# Editing a minibinder against a SiaC family protein

The target is a SiaC family regulatory phosphoprotein domain-containing protein from Cytophagales.

Target sequence: MDELTCQDCNIQYAGQYEVVLIKGDLESPGCITRLKEVMVSISEHLKAQCTLRVYFALENSNKKIKHNVINFLEQLESVRSHKKSIRIFWLYPIGNNKVEHLGYFLQTSFSMTFAILPSY

Starting binder: MTEEERLSRNADEVMAFQRENFPGLDLTDPQDFNIVVLTLAPEFLALTEEQYRTLARLVRERVAAEQ

Predicted complex (target, then binder):
């Protein structure tokens, strides 16, 4: 799958609502490319605005997905200053223990505020 | 206004907000529904589980009616 086709994920920046969406399966090279692109938007957003909400709605949790998410969150911490509020909304389907547990693991690993929420 | 009437108006607001701002999301998908609802009005986190499920049902009914 080339980087211009993101069939397994939906990654969007909605600046007027100060929101980033990261949805789907983060394994494919196209989705990794979109993560890099949205980080540019996030960096520009935080030059002008004080808050950002980042929604994660992942379908899976495996070693590669975990690595890609950790790398993204490390970059996010590097562009955040103390005066900027970034809140992570970690959404998981009811019953998906692997995705839920990844959320709690990441919450303990990063300083940003996490809201870990079930989806019914 | 009854609670059901209020939740019905909230469902209308959710439909309009999604169409305007997140046209690629599917309100019948529980995760997409959460994203849309919490972006529109984070105070919906204060709803009881029953009220939230009712809101989701009312939204799903509206989606089906537009099909």
């Amino acid at each position: 799958m080339d980087e211009l086709t993101c069939q397994d994920c939906n990654i969007q920046y909605a600046g007027q609502y100060e929101v980033v969406l990261i949805k789907g399966d983060l394994e494919s090279p196209g989705c990794i490319t979109r993560l890099k692109e949205v980080m540019v938007s996030i960096s520009e957003h935080l030059k002008a605005q004080c808050t950002l909400r980042v929604y994660f709605a992942l379908e899976n949790s495996n070693k590669k997905i975990k690595h890609n998410v950790i790398n993204f969150l490390e970059q996010l911490e590097s562009v955040r200053s103390h005066k900027k509020s970034i809140r992570i909304f970690w959404l998981y389907p009811i019953g998906n223990n692997k995705v839920e547990h990844l959320g709690y693991f990441l919450q303990t690993s990063f300083s940003m505020t996490f809201a870990i929420l079930p989806s019914y | 206004m009854t609670e059901e009437e209020r939740l019905s108006r909230n469902a209308d607001e959710v439909m309009a907000f999604q169409r305007e701002n997140f046209p690629g999301l599917d309100l019948t998908d529980p995760q997409d529904f959460n994203i849309v609802v919490l972006t529109l009005a984070p105070e919906f986190l204060a709803l009881t589980e029953e009220q939230y499920r009712t809101l989701a049902r009312l939204v799903r009914e509206r989606v089906a009616a537009e099909q």

All structures and binding outcomes here come from prediction, and none was measured.

## Design 1: N34M

N34M, in the binder's second helix, was predicted to be beneficial. The starting binder could not be placed reliably on the target, whereas this one docked with M34 against target L91 and L117. A flexible, nonpolar side chain probably suited those leucines better than a polar amide. This became the working design.

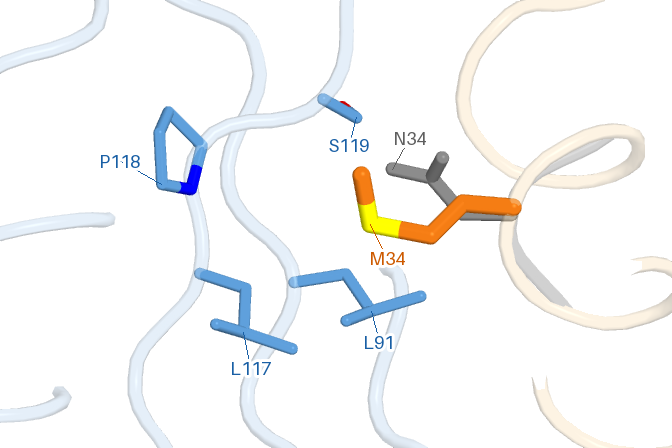
N34M near target L91 and L117, with the old side chain gray, the new one orange and target residues blue. Dashes in these pictures mark polar contacts in a single prediction; some don't hold up in repeat predictions, and the text doesn't count them.

## Design 2: T39N

With T39N, also in helix 2, predicted affinity decreased. T39 had rested against target Y17 and hydrogen-bonded to target Y55, and the variant had no dependable binding mode. Asparagine can also hydrogen-bond, but it lacks threonine's methyl group and branched shape, which may have mattered between these rings.

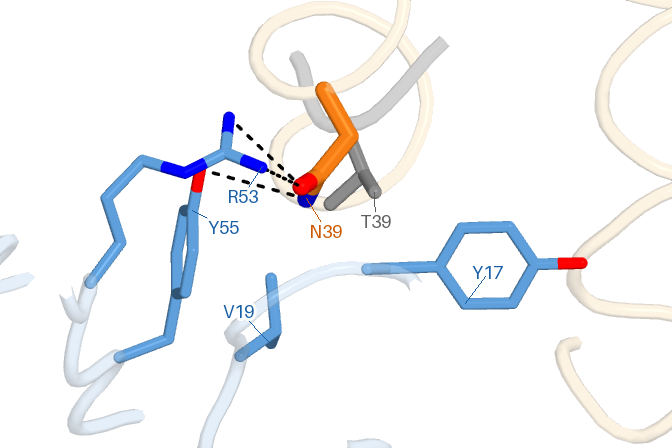
T39N with target Y17, V19, R53 and Y55.

## Design 3: F22A

The predicted effect of F22A was negative. F22, in the binder's loop after helix 1, had touched target A14. Trimming it to a methyl left the docking uncertain, perhaps because the ring supplied nonpolar contact or supported the loop.

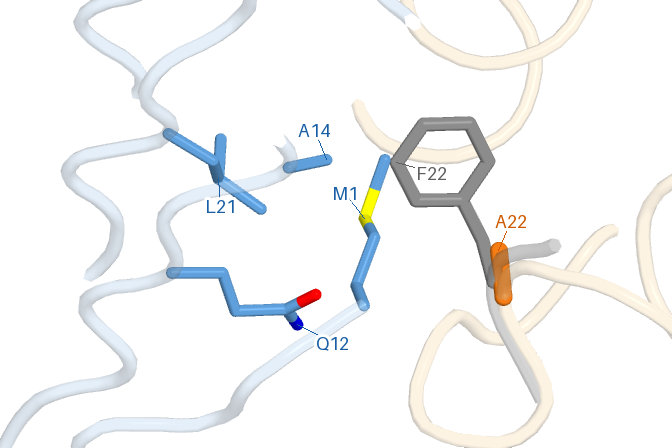
F22A with target Q12, A14 and L21.

## Design 4: T39W

T39W was predicted to be deleterious, and no convincing complex formed. Tryptophan removed the hydroxyl available to target Y55 and added considerable bulk where threonine had met target Y17. Together with T39N, this suggested a site that favors threonine's compact shape.

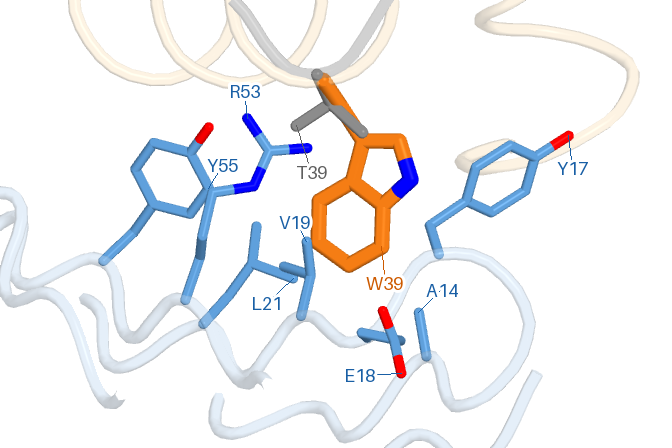
T39W, laid onto the earlier design's pose, with target Y17, V19, R53 and Y55.

## Design 5: L25D

Predicted affinity was lower with L25D. The binder's loop residue L25 had made a hydrophobic contact with target L21, and with aspartate the binder's placement became unreliable. A carboxylate is costly to shield from water and was probably a poor partner for that leucine.

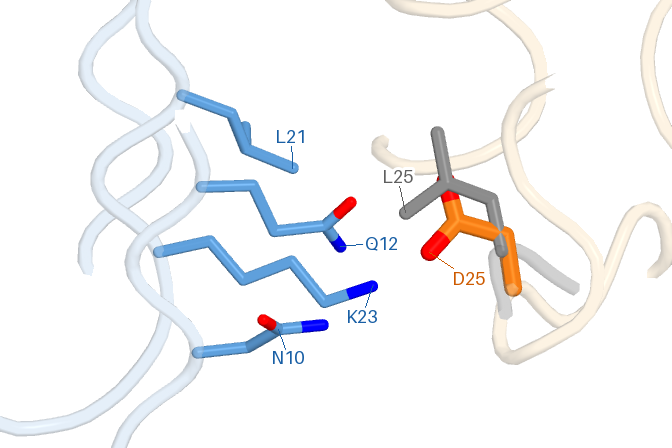
L25D with target L21 and K23.

## Design 6: M34F

M34F was predicted to be damaging. The fit that M34 had found against target L91 and L117 gave way to an uncertain arrangement. Since neither asparagine nor phenylalanine supported clear docking, the site seemed to need both nonpolar character and a slim, adaptable shape.

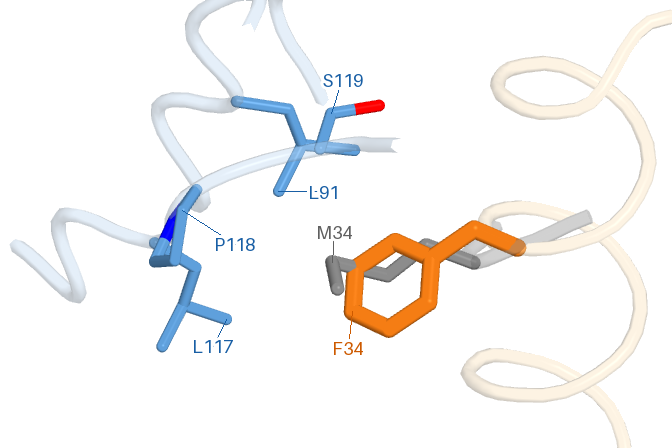
M34F with target L91, L117, P118 and S119.

## Design 7: F22V

For F22V, the predicted effect was negative. Valine kept the binder's loop position hydrophobic, but the complex in which F22 met target A14 was no longer well defined. Both smaller replacements had fared worse, suggesting that the ring's reach or bulk mattered.

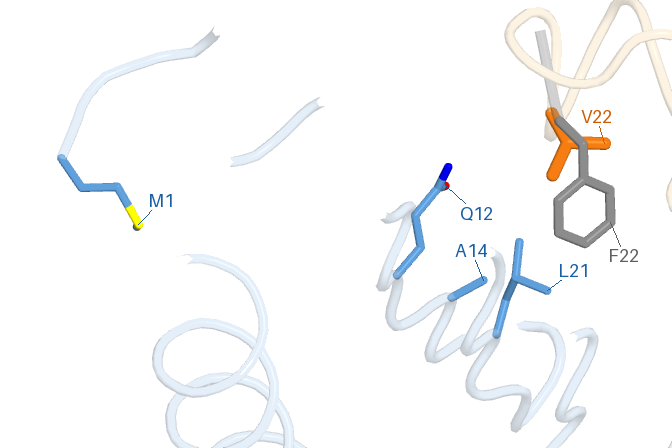
F22V with target Q12, A14 and L21.

## Design 8: L38A

L38A lowered predicted affinity. From helix 2, L38 had nestled against target Y55 and F89 while its backbone hydrogen-bonded to target R53. Alanine retains that backbone, so the loss of reliable docking probably reflected the missing hydrophobic side chain.

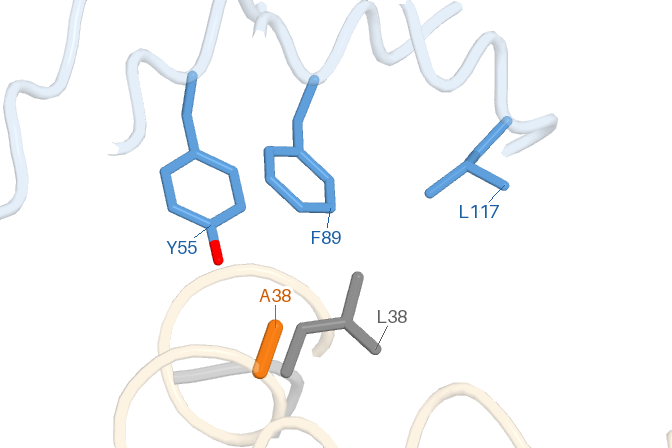
L38A with target Y55, F89 and L117.

## Design 9: Q31R

Q31R, near the start of helix 2, was predicted to be advantageous. Q31 had contacted target A57, P93 and S119 and hydrogen-bonded to the backbone of target L91. Arginine kept these and added contact with target L91 and Y92, a hydrogen bond to the target's L58 backbone and a salt bridge with target E59. Its length and charge plausibly helped in this setting, and R31 joined M34 in the working design.

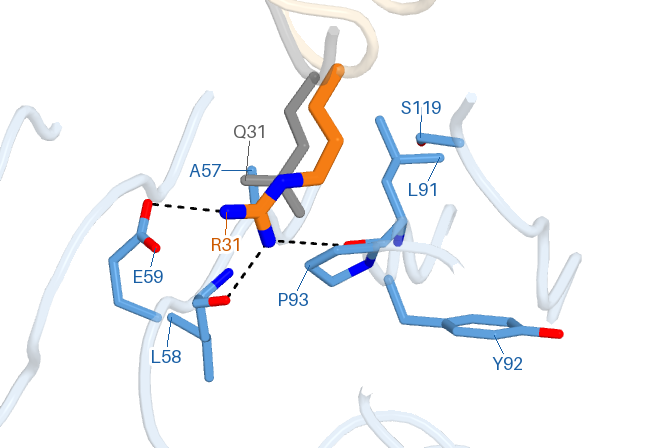
Q31R with target A57, L58, E59, L91 and P93.

## Design 10: D32N

Predicted affinity fell sharply with D32N. D32, in helix 2, had formed a salt bridge with target K23, and the variant could not be docked with any certainty. Asparagine is nearly the same size but neutral, which pointed to the negative charge as the important feature.

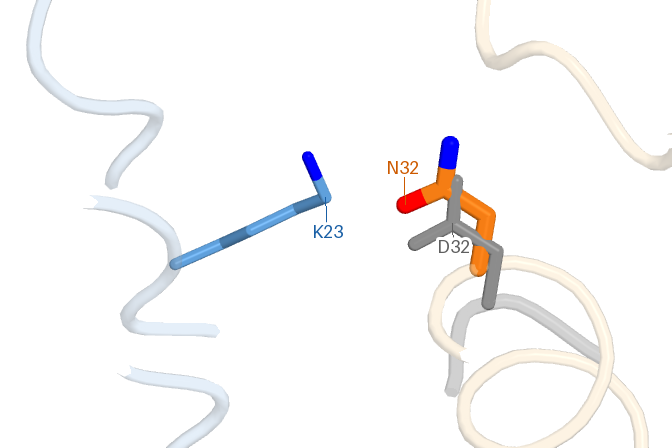
D32N with target K23.

## Design 11: N21W

N21W, in helix 1, was predicted to be deleterious. N21 had touched and hydrogen-bonded to target Y17. Tryptophan did both and also reached target Q16, so the contacts did not explain the decline.

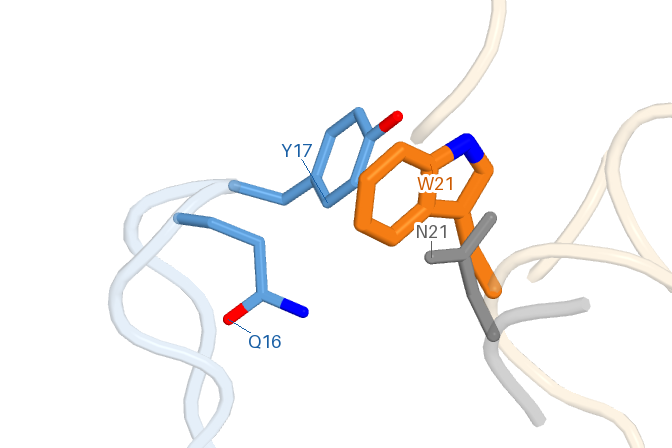
N21W with target Q16 and Y17.

## Design 12: R31Q + D32Q

R31Q + D32Q was predicted to be strongly damaging, and the binding mode became unclear. The pair removed the charges behind the salt bridges from binder R31 to target E59 and from binder D32 to target K23. Their shares could not be separated here, although D32N had shown that neutralizing position 32 alone could cause a large predicted loss.

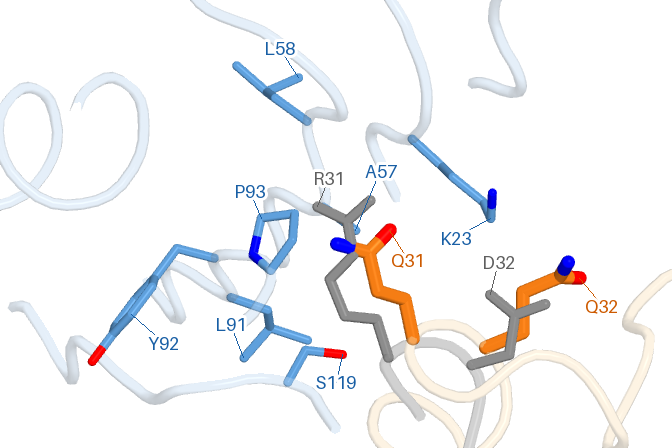
R31Q + D32Q with target K23, A57, L58, L91 and P93.

## Design 13: T39N

T39N, now made with R31 present, had a large negative predicted effect. Threonine had still been touching target Y17 and hydrogen-bonding to target Y55, and asparagine again left the docking unresolved. The arginine evidently could not compensate.

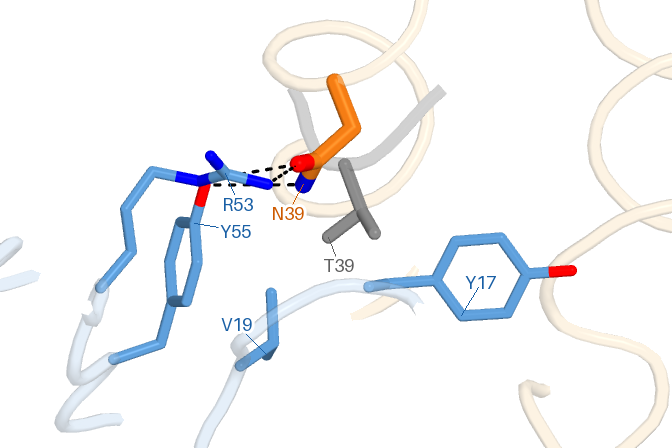
T39N with target Y17, V19, R53 and Y55.

## Design 14: P42Y

Predicted affinity decreased with P42Y, in helix 3. Proline had only grazed target R53, and tyrosine merely brushed target R53 and R87, while binder M34 gained contact with target S119. These changes offered no clear cause, though proline's rigidity may have helped shape the start of the helix.

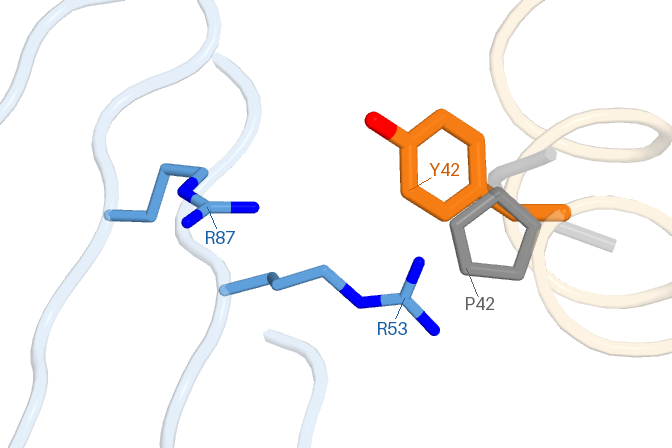
P42Y with target R53 and R87.

## Design 15: E43G + Y52K

E43G + Y52K was predicted to be beneficial. Binder position 43, in helix 3, had no consistent target contact before or after, and position 52, in helix 4, lay against target Y120 as either residue.

Elsewhere, binder F22 gained contact with target L21, F33 with target Y120 and M34 with target S119, while R31 lost its hydrogen bond to the target's L91 backbone. The binder may have settled differently, but neither edit could be credited alone. Both entered the working design.

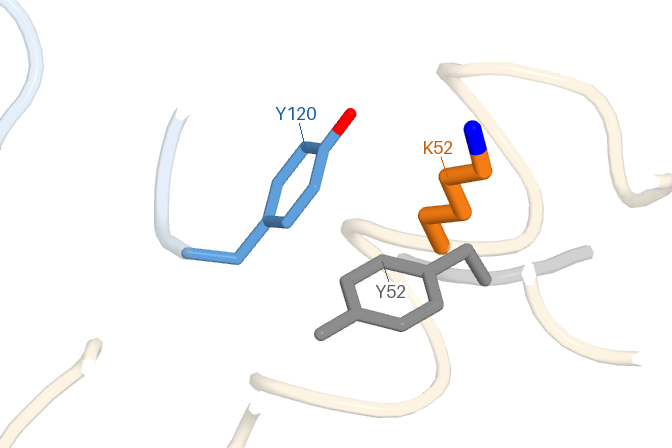
Y52K with target Y120.

## Design 16: R31Q

With R31Q alone, predicted affinity increased. Glutamine kept the contacts with target A57 and P93 and the hydrogen bond to the target's L58 backbone, and it restored the one to the L91 backbone. It gave up the salt bridge with target E59 and nonpolar contact with target L91 and S119, while binder I35 also lost contact with target L91.

Arginine had been favored earlier, so the preference apparently depended on context, perhaps on which residue could bond to both backbone sites. The result also implicated D32Q in the decline of design 12. Q31 was carried forward.

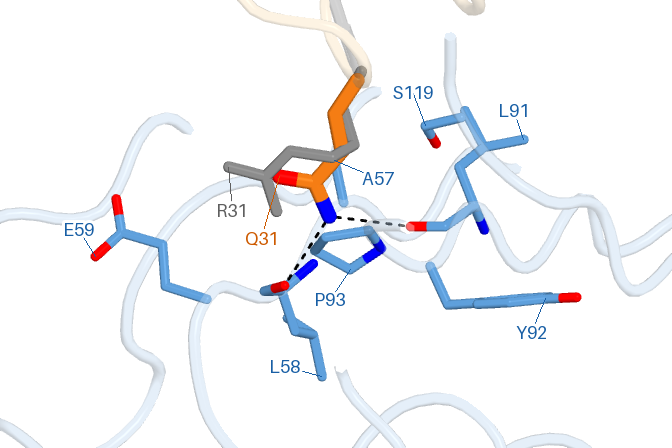
R31Q with target A57, L58, E59, L91 and P93.

## What the predictions favor

Design 16 was the best overall, differing from the start by N34M + E43G + Y52K. It had a well-defined modelled interface and was predicted to bind far better than the starting binder.

Final binder: MTEEERLSRNADEVMAFQRENFPGLDLTDPQDFMIVVLTLAPGFLALTEEQKRTLARLVRERVAAEQ

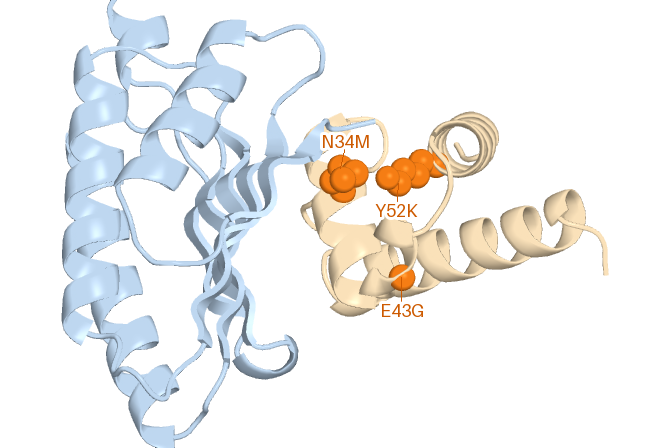
The whole final complex, with the target pale blue, the binder pale orange and side chains that differ from the start as orange spheres.

The predictions favor an interface centered on binder helix 2. It calls for a negative charge at 32 facing target K23, a flexible nonpolar methionine at 34 against target L91 and L117, leucine's bulk at 38 against target Y55, and a compact threonine at 39 between target Y17 and Y55. Position 31 suits a hydrogen-bond donor that reaches the target's L58 and L91 backbone, with glutamine preferred in the final setting.

Around that core, the models favor binder F22 and L25 as hydrophobic cover for target L21, along with the original N21 and P42. G43 and K52 are supported only as a pair. Binder F33, F44, E49 and K52 are among the residues surrounding target Y120, though their individual contributions were not isolated.

The predictions argue against neutralizing binder D32, shrinking F22 or L38, putting an acid at 25, or replacing T39 with asparagine. They also disfavor the aromatic replacements tried at binder positions 21, 34, 39 and 42, even where these added contacts.